Scientist: The site on this Chitinophaga DUF7674 domain-containing protein mixes greasy side chains with polar and charged ones, mostly on helices. How can a nanobody cover the former while satisfying the latter?

Target sequence: MLPDAKVPLLIAHQIPALSGIQQGAVLTKIIGVFSAYTRNAIREGQVPEIRKCLSMAGVLYKNGSKGLKNAIESVFLYSISPFLDSPIKSYLPVSLRQIRHQIILNNALC

Starting nanobody: QVQLQESGGGLVQPGGSLRLSCAASGTSVNSFQMGWYRQAPGKERELVASIIGGIYKKYAESVEGRFTISRDNVKNTLYLQMNSLKPEDTAMYYCRDEETDSWGQGTQVTVSS

Predicted starting complex, target first:
């Protein structure tokens, strides 16, 4: 299991622009910053960066604590859900596709 | 698609060492997580070592302290250094790209006296 304390380091290693995330920050804040970065890459059509962000979200989910899994579901996938009717859904890792489906069904009430 | 080629397997005496390599090629791939797996005759394939982002490494309890996973990001090559080899390490060893769920063909490691 990936320790929560390693999450900001892993994110910063792959996305140097996010190296400013505080090490003591709550997981939902860490994933919130990562989600905002991912939304910007989507809005700007930066396909290589979109693929990297979605792949990283999948790895964090697969290897993370229960708290990290919840943050990926409730913060990351929720944040990008408005864009998942577009071609970027094909970049979603297998680990996230089943969860995306459930989130879409649940968010139909929102 | 990622294509994976393992090499470095062979026959070795107990206590010996081998270094496995896995060369990744093909389409452009962000290989954020990779791993080594093994399958002994009559057993299910099991995780041996995993590496995430080049900085987080995890090992099966049976190999911890003896095996070292590493990655060369420039060459997109994954390594497994196997020291103090034991007969129970005898297996087919596979490289896996965890993001694409791609497997190599495997390389045989045989540890016998």
């Amino acid at each position: 299991m990936l320790p929560d304390a390693k999450v900001p380091l892993l994110i910063a290693h792959q996305i140097p622009a996010l190296s400013g995330i505080q090490q003591g920050a709550v997981l939902t804040k860490i994933i919130g910053v990562f989600s905002a970065y991912t939304r910007n890459a989507i809005r700007e059509g930066q396909v290589p960066e979109i693929r990297k962000c979605l792949s990283m979200a999948g790895v964090l989910y697969k290897n993370g604590s229960k708290g990290l899994k919840n943050a990926i579901e409730s913060v990351f996938l929720y944040s990008i859900s408005p864009f998942l009717d577009s071609p970027i859904k094909s970049y979603l890792p297998v680990s996230l596709r089943q969860i995306r489906h459930q989130i879409i069904l649940n968010n139909a009430l929102c | 698609q990622v294509q994976l080629q393992e090499s470095g397997g062979g026959l070795v005496q107990p206590g010996g060492s081998l270094r496995l390599s896995c060369a990744a090629s093909g389409t452009s791939v962000n290989s954020f997580q990779m791993g080594w797996y093994r399958q002994a005759p009559g057993k299910e394939r099991e995780l041996v070592a995993s590496i995430i982002g080049g900085i987080y490494k995890k090992y099966a309890e049976s190999v911890e302290g003896r095996f070292t996973i590493s990655r060369d990001n420039v060459k997109n090559t994954l390594y497994l250094q196997m020291n103090s080899l034991k007969p129970e390490d005898t297996a087919m060893y596979y490289c896996r790209d965890e993001e694409t769920d791609s497997w190599g063909q495997g390389t045989q490691v045989t540890v016998s006296s």

Colleague: The structures and binding changes are all computed, reflecting how a model judges each variant's interface, and none is measured. Numbering is sequential along each chain, without an antibody scheme. The starting nanobody, our initial parent sequence, has no reliable placement on the target.

Scientist: What happens with p.Phe32Pro in CDR1 and p.Tyr56Thr in CDR2?

Colleague: The pair is expected to hurt. Two aromatic rings are removed, but with placement uncertain before and after, contacts cannot explain the result.

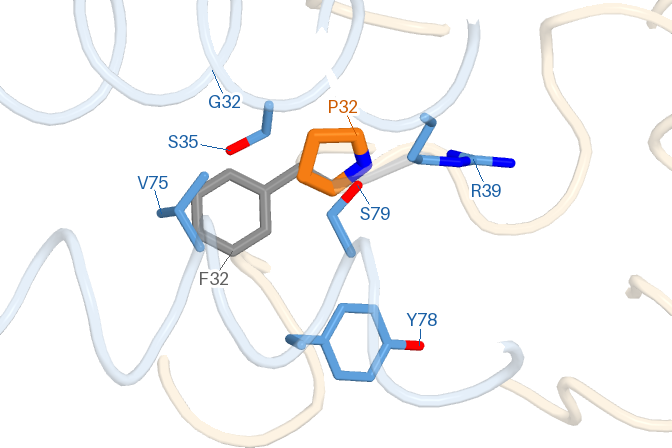
p.Phe32Pro near target Val75, Tyr78 and Ser79, with the old binder laid onto the new pose (old side chain gray, new orange, target blue). The close-ups each come from a single predicted structure, whose polar contacts are dashed; the discussion ignores those that don't recur across predictions.

Scientist: And p.Ile55Tyr in CDR2?

Colleague: The predicted effect is negative. A bulky phenol replaces an aliphatic side chain, and there is still no dependable pose to interpret.

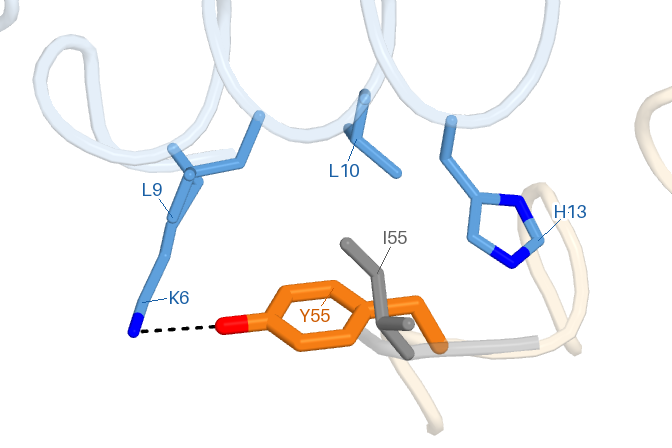
p.Ile55Tyr with target Lys6, Leu9, Leu10 and His13.

Scientist: What about p.Phe32Asp with p.Gly53His, the latter in CDR2?

Colleague: The modelled interaction gets weaker. Both new residues are polar, but this candidate also lacks a trustworthy position, so the cause stays open.

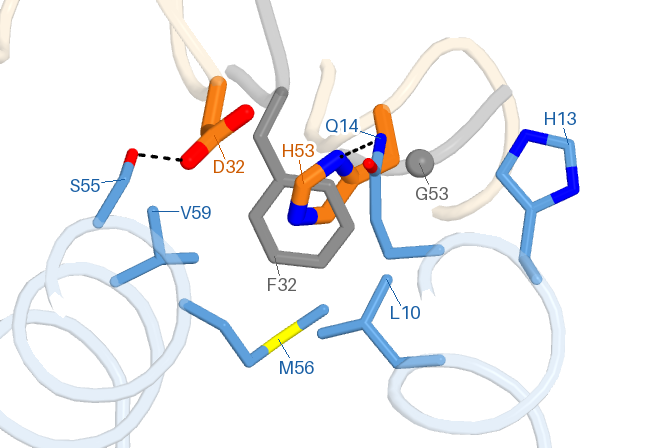
p.Phe32Asp and p.Gly53His with target Leu10, Gln14, Met56 and Val59.

Scientist: How does p.Phe32Leu fare?

Colleague: It is expected to help, and this becomes the parent sequence. A credible pose appears, with binder Leu32 against the target's Gln14, Met56 and Val59. Leucine may suit these helices by staying hydrophobic while taking less room than phenylalanine.

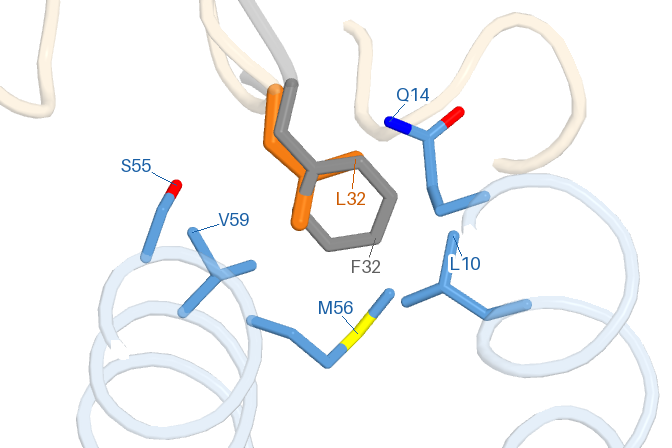
p.Phe32Leu with target Gln14, Met56 and Val59.

Scientist: What does p.Gly53Phe do?

Colleague: The modelled interaction gets much stronger, so the substitution is carried forward. Glycine only grazes the target's Leu10, His13 and Gln14. Phenylalanine nestles among target Leu10, Gln14, Met56, Val59 and Leu60, and a backbone hydrogen bond forms with Gln14. It apparently fills a greasy hollow between helices.

The binder's other residues adjust: Leu32 trades target Val59 for Ser55, Ile52 leaves target Leu10 and Val59 for Leu2, and Glu98 gains a backbone hydrogen bond with target Lys62.

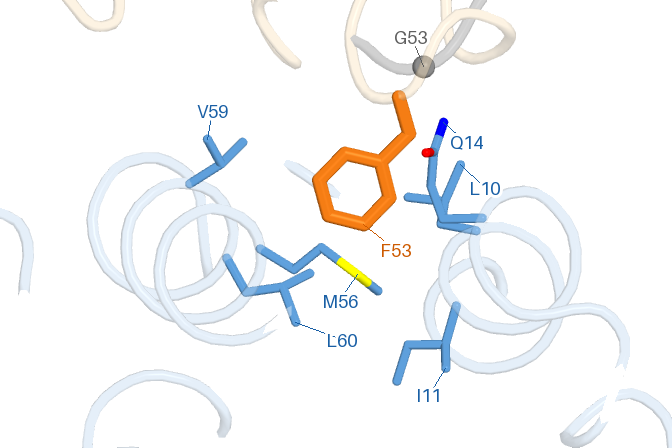
p.Gly53Phe with target Leu10, Gln14, Met56, Val59 and Leu60.

Scientist: And p.Phe53Lys?

Colleague: The predicted effect is strongly negative. Lysine meets only the target's Leu10 and His13, giving up Met56, Val59, Leu60 and the Gln14 hydrogen bond. Burying a charge among those hydrophobic residues is probably too costly.

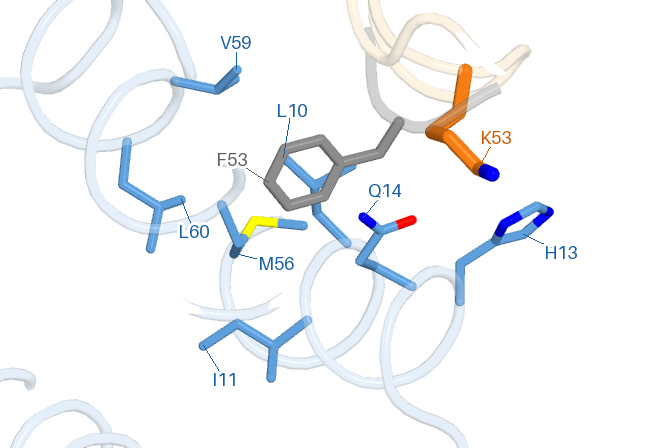
p.Phe53Lys with target Leu10, His13, Met56, Val59 and Leu60.

Scientist: What about p.Glu99Leu in CDR3?

Colleague: Predicted binding is about unchanged, so the parent sequence stays. Glutamate hydrogen-bonds to target Ser55 and leans on Val59. Leucine loses the bond but touches both residues and target Pro93, which may be an even trade.

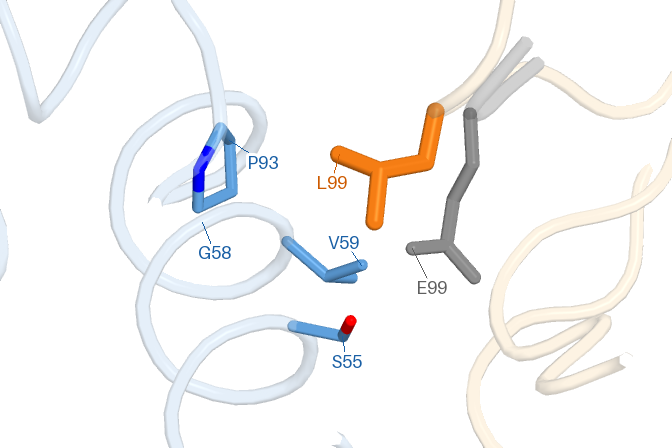
p.Glu99Leu with target Ser55, Val59 and Pro93.

Scientist: How do p.Phe53Ile and p.Tyr56Phe do together?

Colleague: They are expected to hurt. Binder Ile53 lies against target Leu10, His13 and Gln14, without phenylalanine's hydrogen bond or its reach to Met56, Val59 and Leu60. Binder Phe56 keeps target Leu2 and Pro3 but exchanges Leu10 for Met1. Binder Arg96 also approaches the like-charged target Lys62. The vacated hollow is a plausible cause, though this candidate cannot separate the substitutions.

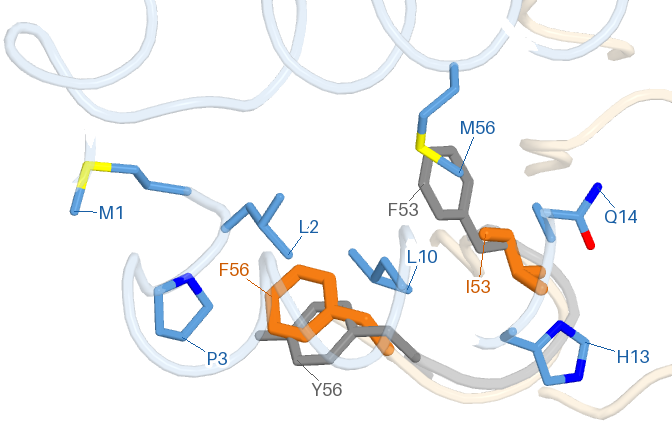
p.Phe53Ile and p.Tyr56Phe with target Met1, Leu2, Pro3, Leu10, His13 and Gln14.

Scientist: And p.Ile52Lys with p.Phe53His, both in CDR2?

Colleague: The modelled interaction gets far weaker, and the placement becomes unreliable. In the parent sequence, Ile52 rests on target Leu2 and Asn63 while Phe53 fills the hollow. Making both more polar presumably removes the loop's hydrophobic hold.

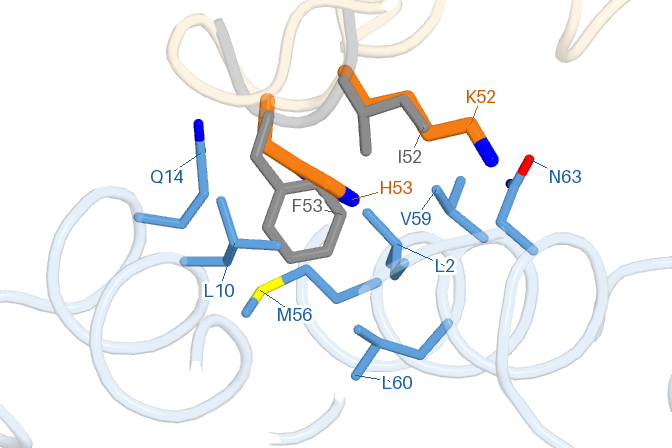
p.Ile52Lys and p.Phe53His, laid onto the earlier pose, with target Leu2, Leu10, Met56 and Asn63.

Scientist: What comes of p.Glu99Pro?

Colleague: The predicted effect is neutral, and it is not adopted. Proline merely brushes target Ser55 and Val59. The Ser55 hydrogen bond goes, as does binder Glu98's backbone bond with target Lys62, while binder Gln33 gains contact with Val59. Neither bond seems essential.

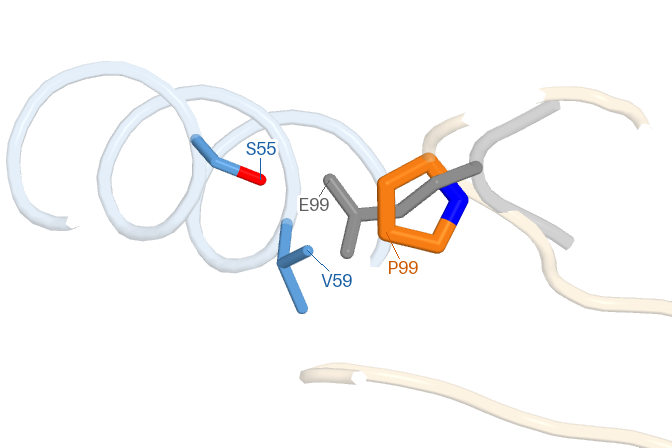
p.Glu99Pro with target Ser55 and Val59.

Scientist: And p.Phe53Pro?

Colleague: That is expected to hurt badly, and no dependable pose remains. Proline is probably too short to reach target Met56 and Leu60 as phenylalanine does. It also restricts the backbone and has no amide hydrogen to donate.

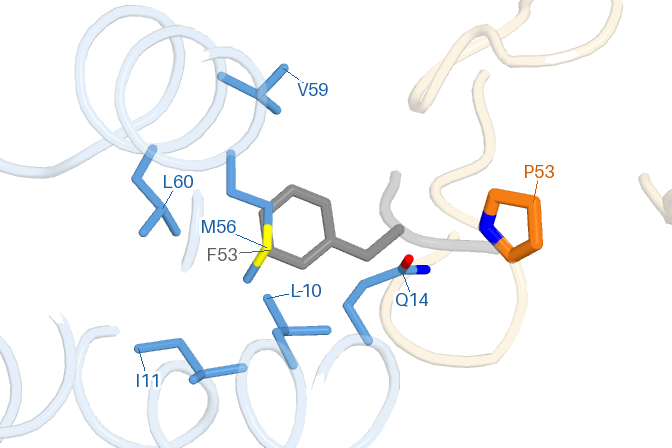
p.Phe53Pro, laid onto the earlier pose, with target Leu10, Gln14, Met56 and Leu60.

Scientist: What about p.Ile52Gln with p.Glu99Ile?

Colleague: The predicted effect is heavily negative. Binder Gln52 gains a hydrogen bond to target Asn63 but abandons Leu2. Binder Ile99 touches target Ser55, losing the hydrogen bond there and the Val59 contact. Since position 99 tolerates leucine and proline, I suspect the lost hydrophobic contact at 52, though neither substitution is isolated.

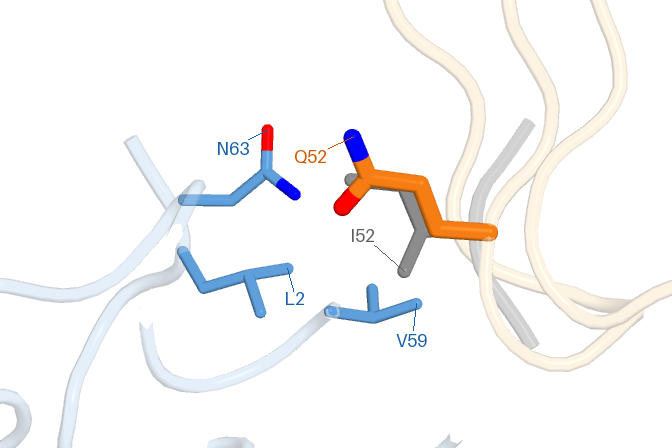
p.Ile52Gln with target Leu2, Val59 and Asn63.

Scientist: And p.Ile55Thr with p.Glu99Asn?

Colleague: The modelled interaction weakens. Binder Ile55 covers target Leu10 and His13, whereas threonine keeps only His13. Binder Asn99 hardly reaches target Ser55 and leaves Val59. A new hydrogen bond from binder Lys58 to target Asn63 apparently cannot offset the reduced coverage.

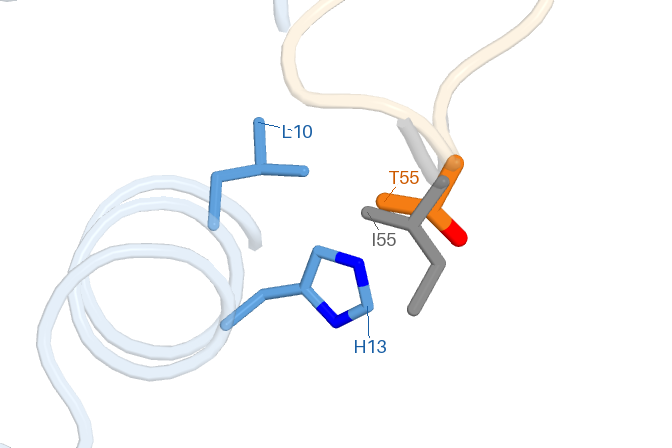
p.Ile55Thr with target Leu10 and His13.

Scientist: What happens with p.Phe53Leu and p.Ile55Leu?

Colleague: Together they are expected to help, and both enter the parent sequence. Binder Leu53 keeps all of phenylalanine's partners, including the backbone bond with target Gln14, so the hollow seems not to need an aromatic ring. Binder Leu55 adds target Leu9 to Leu10 and His13, and binder Gln33 gains target Val59. Broader hydrophobic coverage may explain the gain, but the credit belongs to the pair.

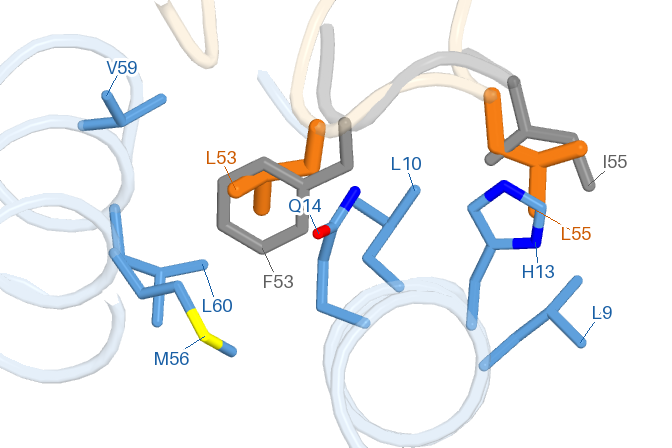
p.Phe53Leu and p.Ile55Leu with target Leu9, Leu10, His13, Gln14, Met56 and Leu60.

Scientist: How about p.Gln33Leu in CDR1?

Colleague: Predicted binding gets much weaker. Glutamine lies against target Val59 and hydrogen-bonds to Asn63; leucine keeps only the Val59 contact. Binder Glu98 swaps its backbone bond with target Lys62 for a salt bridge, but binder Arg96 also draws near that positive charge. This spot likely needs a polar partner for Asn63.

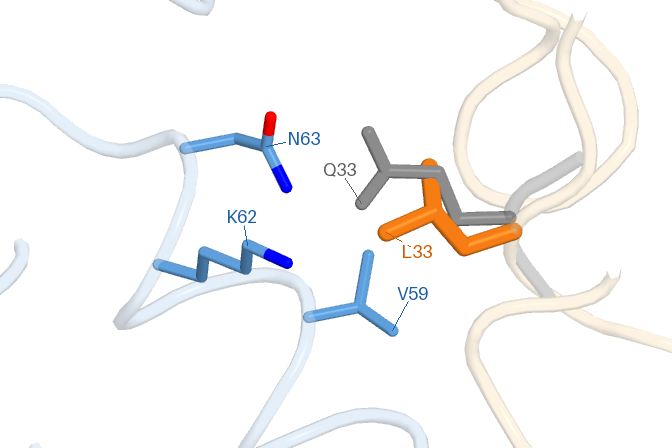
p.Gln33Leu with target Val59, Lys62 and Asn63.

Scientist: And p.Leu53Ile?

Colleague: It is expected to hurt greatly. Isoleucine touches target Leu10, His13, Gln14 and Met56, but loses Val59, Leu60 and the backbone hydrogen bond. Binder Ile52 also slips off target Leu2. These isomers are similarly greasy, so shape is the likely cause: isoleucine branches next to the backbone, while leucine and phenylalanine branch one carbon farther out.

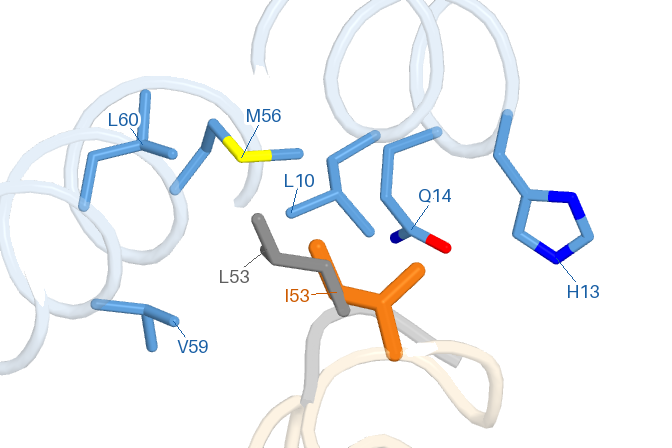
p.Leu53Ile with target Leu10, His13, Gln14, Met56, Val59 and Leu60.

Scientist: What does p.Ile52Pro do?

Colleague: The predicted effect is severely negative, leaving the placement uncertain. Isoleucine spans target Leu2 and Asn63. Proline may forfeit that reach and distort the loop that presents binder Leu53.

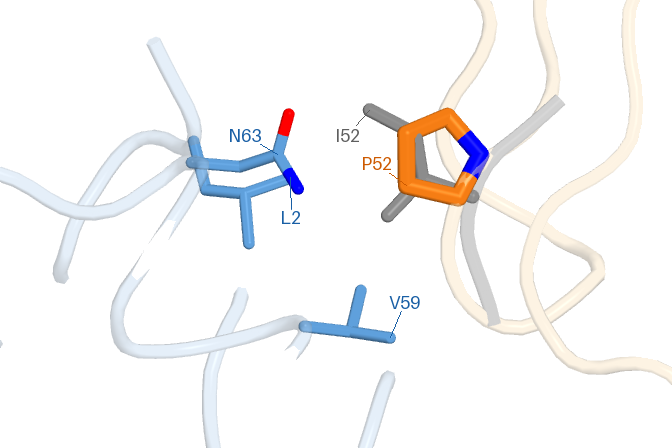
p.Ile52Pro with target Leu2, Val59 and Asn63.

Scientist: And p.Tyr56Phe alone?

Colleague: The modelled interaction holds about level, so tyrosine stays. Either ring lies against target Leu2, Pro3 and Leu10, suggesting the hydroxyl adds little. That also points to p.Phe53Ile as the liability in their earlier pairing.

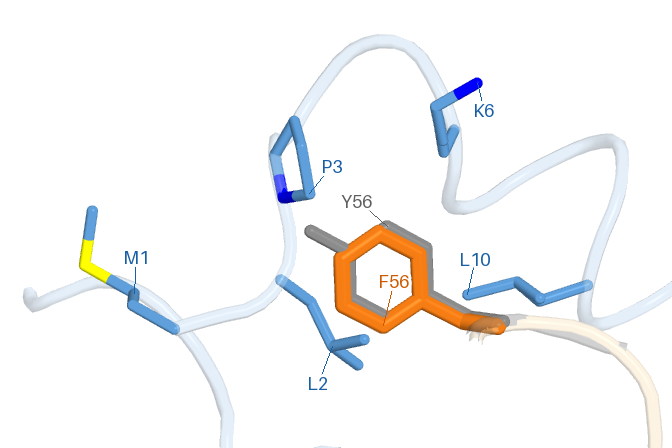
p.Tyr56Phe with target Leu2, Pro3 and Leu10.

Scientist: What about p.Leu55Ser with p.Glu99Ser?

Colleague: The pair is expected to hurt. Binder Ser55 loses target Leu9 and only skims Leu10 and His13. Binder Ser99 drops the hydrogen bond to target Ser55 and scarcely meets Val59. New contacts from binder Tyr56 to target Lys6 and binder Glu98 to target Lys62 apparently fail to compensate for the shorter side chains.

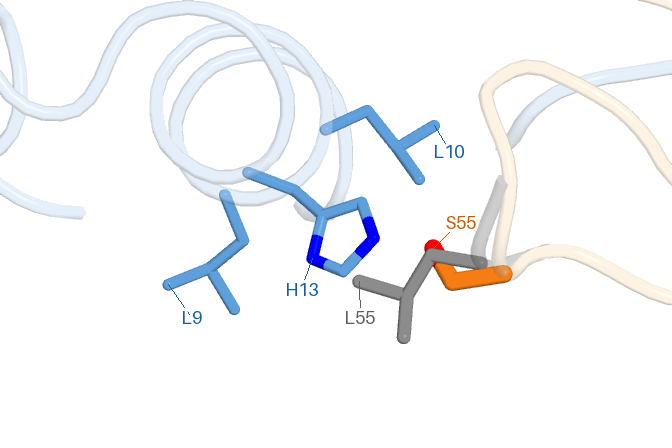
p.Leu55Ser with target Leu9, Leu10 and His13.

Scientist: Which candidate comes out best overall?

Colleague: The one carrying p.Phe32Leu, p.Gly53Leu and p.Ile55Leu relative to the start. Its interface is confidently modelled, and its predicted binding is far stronger.

Final nanobody: QVQLQESGGGLVQPGGSLRLSCAASGTSVNSLQMGWYRQAPGKERELVASIILGLYKKYAESVEGRFTISRDNVKNTLYLQMNSLKPEDTAMYYCRDEETDSWGQGTQVTVSS

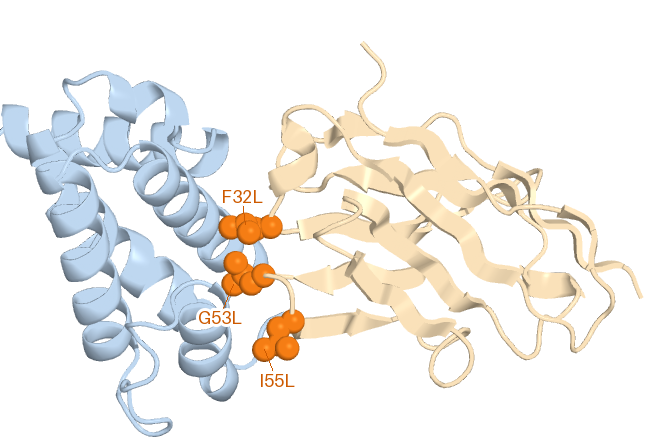
The whole final complex, with the target pale blue, the binder pale orange and side chains that differ from the start as orange spheres.

Scientist: So what does this target want from a binder?

Colleague: The predictions favor a hydrophobic CDR2 centred on position 53, where leucine or phenylalanine fits among target Leu10, Met56, Val59 and Leu60, with a backbone hydrogen bond to Gln14. Around it, they favor binder Ile52 against target Leu2, Leu55 over the target's Leu9, Leu10 and His13, and an aromatic ring at 56 by the target's N-terminus. In CDR1, they favor Leu32 against target Met56 and Gln33 bonding to target Asn63. Binder position 99 is more forgiving, accepting glutamate, leucine or proline.

They disfavor glycine, lysine, isoleucine or proline at binder position 53, proline at 52 and leucine at 33. Polar replacements at 52 and small polar ones at 55 also look unfavorable, though that evidence comes only from paired substitutions.